Fitting an antibody to an AMIN domain

How can an antibody grip a surface where opposite charges sit side by side, flanked by exposed backbone and polar loops? Each polar group it covers gives up water and needs a suitable partner in return. The target here is an AMIN domain-containing protein from unclassified Candidatus Rokubacteria, possibly just one domain of it. All structures and outcomes below are computed predictions, untested by experiment.

Target: MAYKSFALDKPSRVVVDFERAQLAMADDDTIEVGNAILRRIRSSQSSPTSVRVVLDLARPRPFWIEPQAEGVVIHLGAARRP

Starting antibody Fv: VH: EVKLEESGGGLVQPGGSMKLSCAASGFTFSDHLMDWVRQSPEKGLEWVAEIRNKQNNYAIHYAESVKGRFTVSRDDSKSSVYLQMNSLRAEDTGIYYCSGDGLLYWGQGTLVTVSA VL: QVVLTQSPGIMSASPGEKVTITCSASSSLSFIYWFQQKPGTSPKLWIYSTSSRVSGVPARFRGSGSGTSYSLTISRMEAEDAATYYCQQSIKLPLTFGGGTKLEIK

Backbone model:
Amino acid sequence: MAYKSFALDKPSRVVVDFERAQLAMADDDTIEVGNAILRRIRSSQSSPTSVRVVLDLARPRPFWIEPQAEGVVIHLGAARRP
Amino acid sequence: EVKLEESGGGLVQPGGSMKLSCAASGFTFSDHLMDWVRQSPEKGLEWVAEIRNKQNNYAIHYAESVKGRFTVSRDDSKSSVYLQMNSLRAEDTGIYYCSGDGLLYWGQGTLVTVSA
Amino acid sequence: QVVLTQSPGIMSASPGEKVTITCSASSSLSFIYWFQQKPGTSPKLWIYSTSSRVSGVPARFRGSGSGTSYSLTISRMEAEDAATYYCQQSIKLPLTFGGGTKLEIK
Repeated sequence: MAYKSFALDKPSRVVVDFERAQLAMADDDTIEVGNAILRRIRSSQSSPTSVRVVLDLARPRPFWIEPQAEGVVIHLGAARRP
Repeated sequence: EVKLEESGGGLVQPGGSMKLSCAASGFTFSDHLMDWVRQSPEKGLEWVAEIRNKQNNYAIHYAESVKGRFTVSRDDSKSSVYLQMNSLRAEDTGIYYCSGDGLLYWGQGTLVTVSA
Repeated sequence: QVVLTQSPGIMSASPGEKVTITCSASSSLSFIYWFQQKPGTSPKLWIYSTSSRVSGVPARFRGSGSGTSYSLTISRMEAEDAATYYCQQSIKLPLTFGGGTKLEIK
């Protein structure tokens, strides 16, 4: 799956943009998590062909992305798998 | 305003080589995968190749019909994608488009004619 | 690879007629795209996510379907709708297009 990712601050968040992707639902979605690491997950169809997923973080942290056949796993708390 | 502009097409003999270029502007080129798609009366629209961004290790995939003969590349500093075509065949004749953002943006195409 | 079969290959419609173009996939898809192309121009993304219109696409265009069966409907044909329409899938490499449906105005 083709993607781009980056971190932003003010507020702290991780952004993952997926190319050639469509939301399963037509509308933007928000999942409230509210733990010490992750406040919420937001998703939107950012263009006709791309989906943006935003992880709103409780504080800045490193991350890495593990590609999988039908998606990705986003790992928070480390810059890379050892 | 997104713009994609292909160049480098023309007439070439079977067995010959040709390199196509595509210059992009109006978006952050280095963040996006890029595609080449060709069109002919006989085969319609046919995806040719993709090249992914740096974060995806510039991964490349080809249509089986061009694998081993065509090479896609990109130069992020020039916001450009290229298609090197070798061992050209009559069946490669068509209009070649570069396309971005998952086939959202298209150039106007450049004509490649492979004829004796 | 996923083969997309469009029907009909060519059709004509009078202004105001309802037009339906079909796209059959050789394996189940979660969504498809439709492209419009007029002579001398590049394809334009017209419908995404099976049923969502790209900005500027007239409301008379409606996409629908699921699984292996998809359609594009024009509720009332206009002269400007004469074009070739392609369905396209980006679910599995290689990316594939339907053979196209040339829609002509009578």

Numbering is sequential along each chain. Binder residues are marked VH or VL, and all others belong to the target. At the start, VH D35 and VH E50 form salt bridges with target R20, VH D31 pairs with K4, and the second VH loop hydrogen-bonds to Y3 and S5. VL residues meet R20, Q22, P48 and T49. Each mutant is built on and compared with the baseline, the best design so far.

Q: Is VH H32R/VL S49G a predicted upgrade over the starting design?

A: Yes, an upgrade, and it becomes the baseline. VH H32 hydrogen-bonded to target E19, whereas arginine only grazes it. Glycine at VL 49 keeps the backbone hydrogen bond to Q22 but gives up serine's packing. These losses do not explain the gain, and neither change can be credited alone.

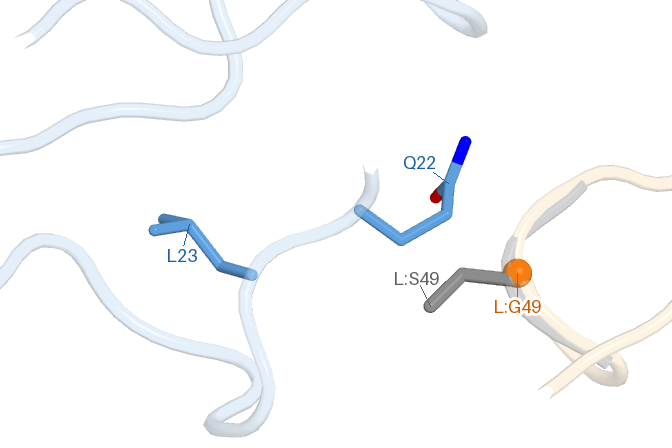
VL S49G beside target Q22 and L23, with the old side chain gray, the new orange and target residues blue. In every panel, a dashed line is a polar contact in that particular model; the discussion ignores those that don't recur across predictions.

Q: Does VL Y33H/L95S make the modelled binder less sticky?

A: Yes, far less, and the baseline stays. Tyrosine hydrogen-bonded to target Q22 and rested against T49, while leucine lay against R20. The mutant has no reliable predicted placement. Shortening both side chains may remove too much support.

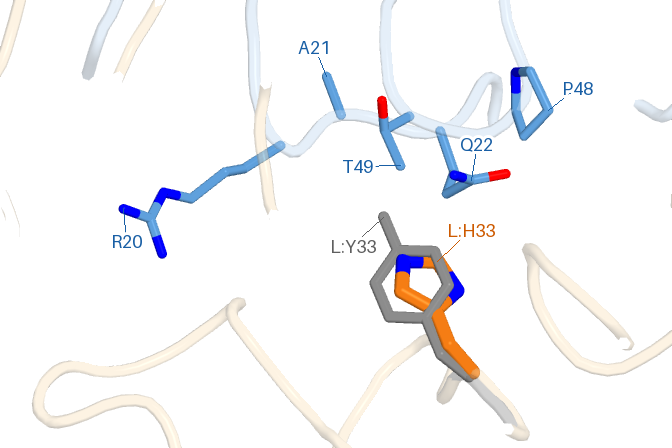
VL Y33H laid onto the earlier design's pose, with target R20, A21, Q22, P48 and T49.

Q: Is VH D31E/L104V predicted to improve on the baseline?

A: No, it is a step backward. Glutamate keeps the salt bridge to target K4, and valine still touches P48 while adding T49. However, VH D101 loses its hydrogen bond to S50. The contacts give no clear cause for the decline.

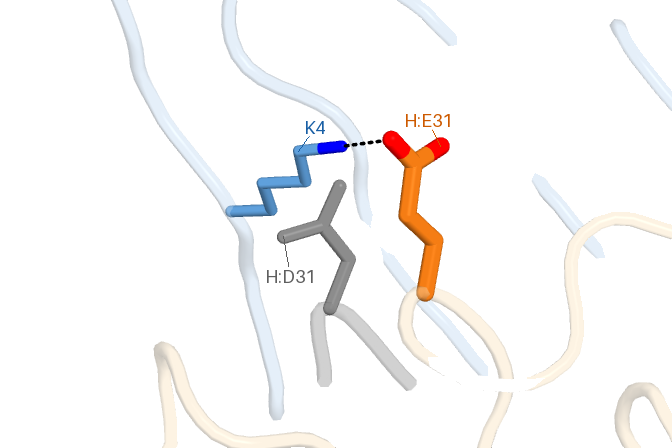
VH D31E beside target K4.

Q: Could VH L33F/VL G49S give a tighter predicted hold?

A: No, a looser one. Phenylalanine in the first VH loop trades leucine's contact with target R20 for M1 and Y3, and the second loop loses contacts with A2 and Y3. The restored serine touches Q22, but the backbone hydrogen bond there disappears. Either change could be responsible.

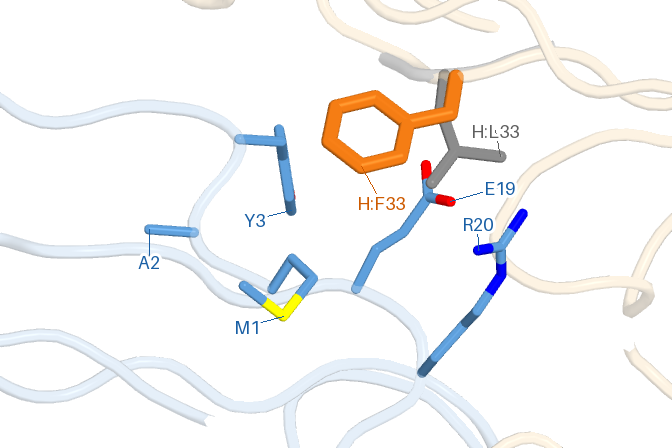
VH L33F among target M1, A2, Y3, E19 and R20.

Q: What outcome for binding would you anticipate from VH R32W?

A: A predicted decline. Arginine only brushed target E19, and tryptophan finds no lasting contact. Next door, VH L33 loses its backbone hydrogen bond to E19, suggesting that the bulky ring disturbs the loop.

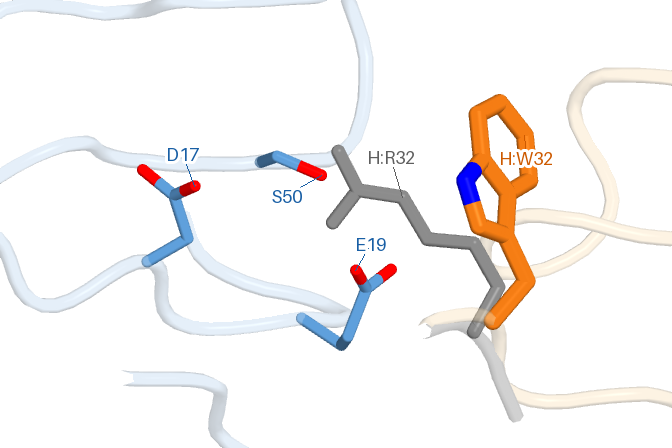
VH R32W near target D17, E19 and S50.

Q: Is VH Q55R an upgrade for predicted binding?

A: No, a downgrade. Glutamine hydrogen-bonded to both the backbone and side chain of target S5. Arginine keeps only the backbone bond and shifts its packing from Y3 to F6, while VH N53 and VH N56 also lose contacts with Y3. A long, positive side chain probably fits poorly beside K4.

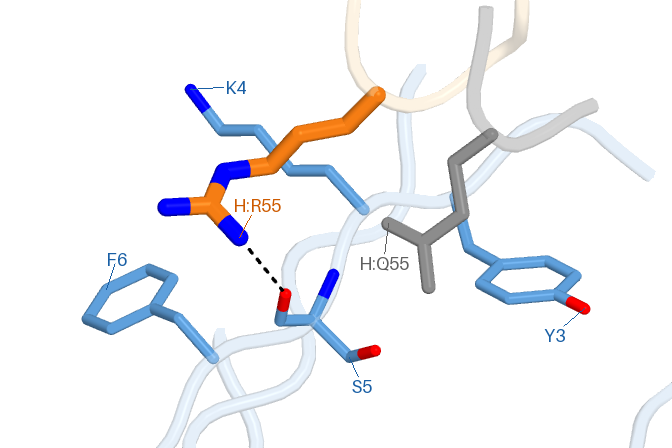
VH Q55R along target Y3, K4, S5 and F6.

Q: With VL L95H, is the binder expected to become less sticky?

A: No, stickier, and this becomes the baseline. Leucine in the third VL loop simply lay against target R20. Histidine keeps that packing and adds a hydrogen bond, although VL S90 loses its packing there. A neutral histidine can accept a hydrogen bond from arginine, which plausibly explains the gain.

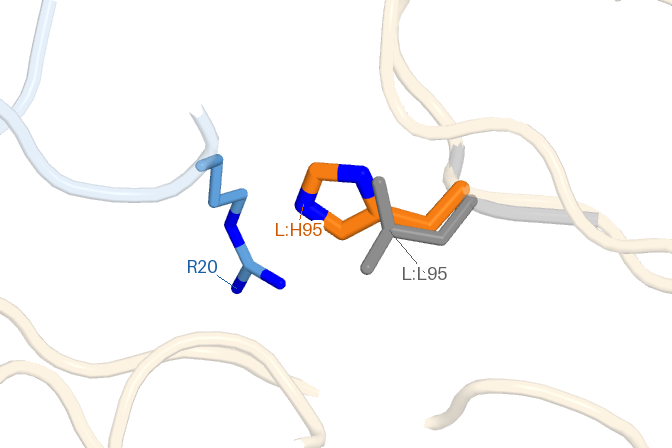
VL L95H beside target R20.

Q: Is VH L33Q predicted to be an improvement?

A: No, a large step backward. The backbone hydrogen bond to target E19 survives, but leucine's packing against E19 and R20 goes, as does the bond from VL Y33 to Q22. New contacts between VL S90 and R20 do not compensate. The carbon stems of these charged target residues seem to need a nonpolar neighbour.

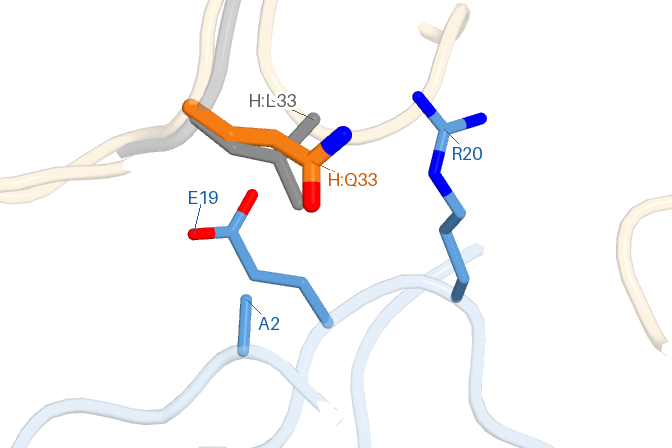
VH L33Q near target A2, E19 and R20.

Q: Could VH L33F alone tighten the modelled hold?

A: No, the hold is looser. The ring again reaches target M1 and Y3 and leaves R20, while VH R52, Q55 and N56 lose contacts with A2 or Y3. This change is therefore unfavorable even without VL G49S. Leucine's size and shape appear to matter along with its hydrophobicity.

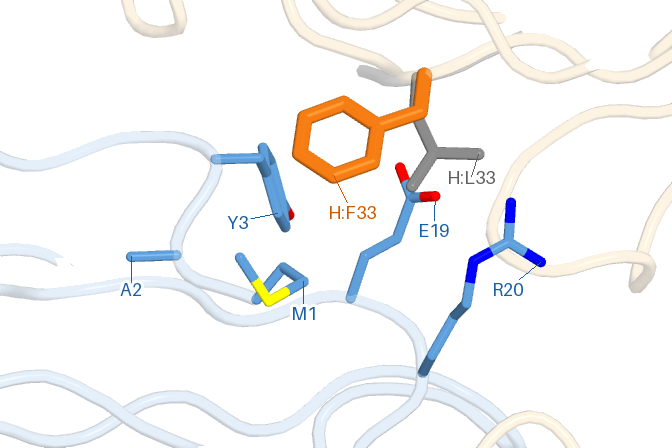
VH L33F with target M1, A2, Y3, E19 and R20.

Q: What would you expect for binding from VH D101A/VL I91T?

A: Essentially no predicted difference, so the baseline stays. Alanine in the third VH loop keeps the backbone hydrogen bond to target T49 and loses the bond to S50. It also removes a negative charge near E19, which now forms a salt bridge with VH R32. These effects may cancel. Neither residue at VL 91 makes steady contact with the target.

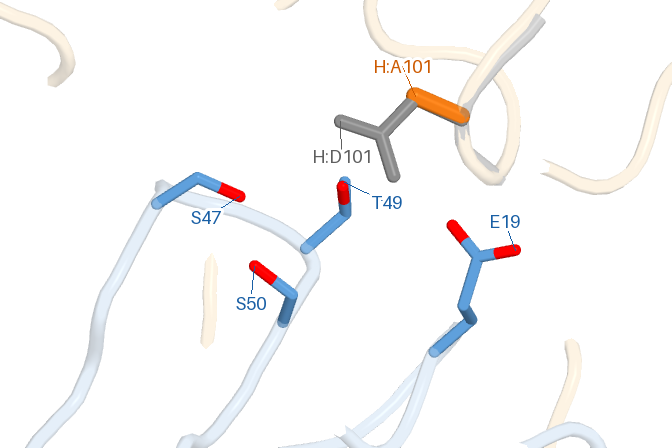
VH D101A near target E19, S47, T49 and S50.

Q: Is VH L104M/VL F31M a predicted upgrade?

A: No, a downgrade. The methionines keep the same partners, target P48 and Q22 respectively, while VH Q55 stops touching K4. Flexible side chains may fit less snugly, but the contacts reveal little about the cause.

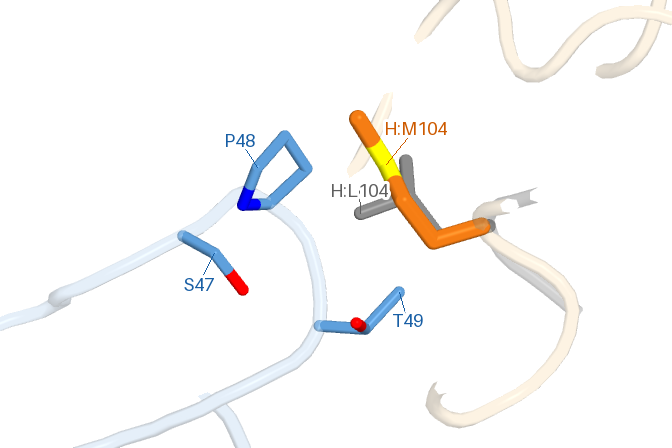
VH L104M beside target S47, P48 and T49.

Q: Does VH Q55E/VL Y48F leave the modelled binder less sticky?

A: No, it becomes stickier and is the new baseline. Glutamate preserves the hydrogen bonds to target S5 and adds packing there. Its negative charge may suit nearby K4, though no salt bridge appears. Phenylalanine in the VL framework rests on P48 as tyrosine did, so the hydroxyl seems dispensable. The gain belongs to the pair.

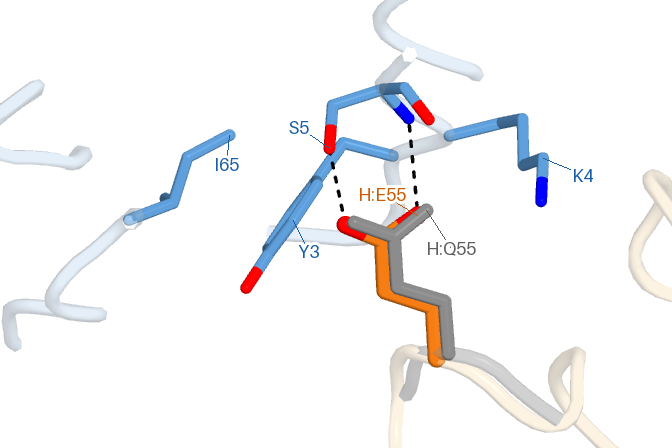
VH Q55E near target Y3, K4, S5 and I65.

Q: Is VL S90W/H95Y predicted to improve on the baseline?

A: No, it is a step backward. Serine scarcely reached target R20, whereas tryptophan covers R20, A21 and Q22. Tyrosine touches R20 without histidine's hydrogen bond, and VL Y33 loses contact with T49. The extra bulk may not repay the lost bond, though the two changes cannot be separated.

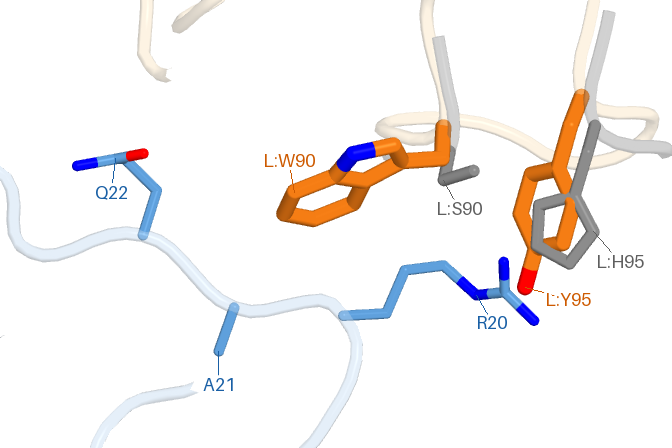
VL S90W/H95Y beside target R20, A21 and Q22.

Q: Could VL F48R give a tighter predicted hold?

A: No, the hold stays similar and the baseline stands. Arginine retains contact with target P48, reaches Q45 and hydrogen-bonds to Q22, while VH D101 gains a bond to S47. However, VL G49 loses its backbone bond to Q22, so the exchange may be about even.

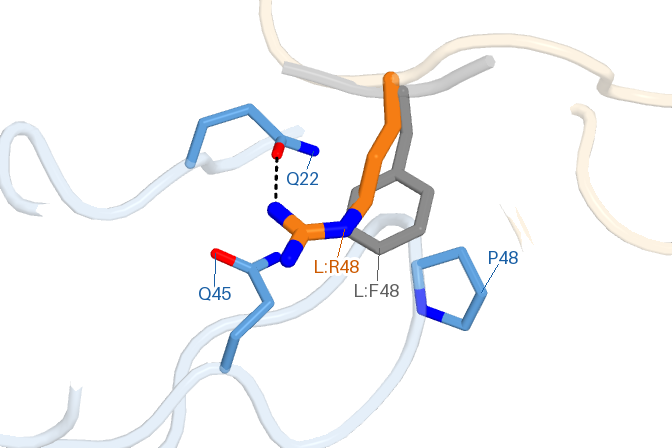
VL F48R among target Q22, Q45 and P48.

Q: What would you anticipate for binding from VH L33R/D101K?

A: A steep predicted decline, with no dependable placement on the target. Leucine packed against target E19 and R20, and aspartate hydrogen-bonded to S50. Positive charges might seem to suit E19, but R20 is adjacent and may repel them. Losing leucine's nonpolar surface could also contribute.

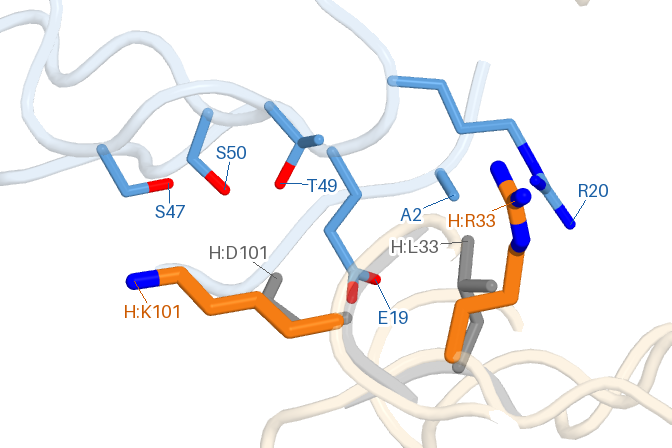
VH L33R/D101K laid onto the earlier design's pose, with target A2, E19, R20, S47, T49 and S50.

The best design overall carries VH H32R/Q55E and VL Y48F/S49G/L95H. It is predicted to bind far better than the start, with a confidently modelled interface.

Final design: VH: EVKLEESGGGLVQPGGSMKLSCAASGFTFSDRLMDWVRQSPEKGLEWVAEIRNKENNYAIHYAESVKGRFTVSRDDSKSSVYLQMNSLRAEDTGIYYCSGDGLLYWGQGTLVTVSA VL: QVVLTQSPGIMSASPGEKVTITCSASSSLSFIYWFQQKPGTSPKLWIFGTSSRVSGVPARFRGSGSGTSYSLTISRMEAEDAATYYCQQSIKLPHTFGGGTKLEIK

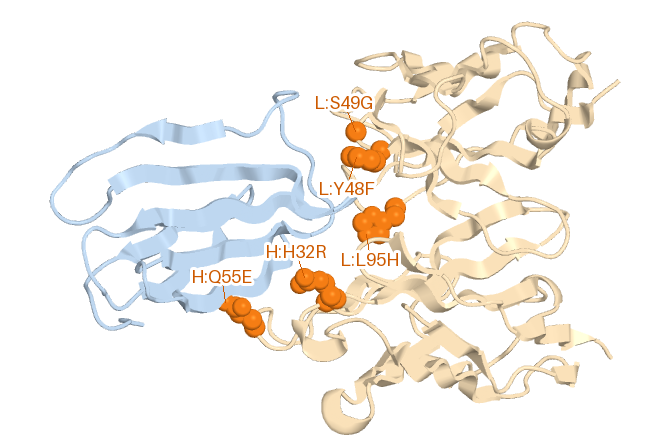
The whole final complex, with the target pale blue, the binder pale orange and side chains that differ from the start as orange spheres.

For this target, the predictions favor surrounding R20 with complementary chemistry: acids at VH 35 and VH 50, a histidine that packs and hydrogen-bonds at VL 95, and leucine at VH 33 against both E19 and R20. Along target Y3 to S5, they favor keeping VH D31 for the salt bridge, VH N53 and VH N56 for backbone hydrogen bonds, and glutamate or glutamine at VH 55.

Target Q22 is held by the rings of VL F31 and VL Y33 and the backbone of VL G49. Target P48 sits against nonpolar VH L104, VL V54 and VL F48, although VL 48 also tolerates arginine. VH D101 bonds to T49 and S50, but its acid group appears replaceable.

The predictions argue against aromatic or polar replacements at VH 33, tryptophan at VH 32, arginine at VH 55, and jointly shrinking VL 33 and VL 95. Added bulk or charge is worth little here if it displaces the packing and hydrogen bonds already in place.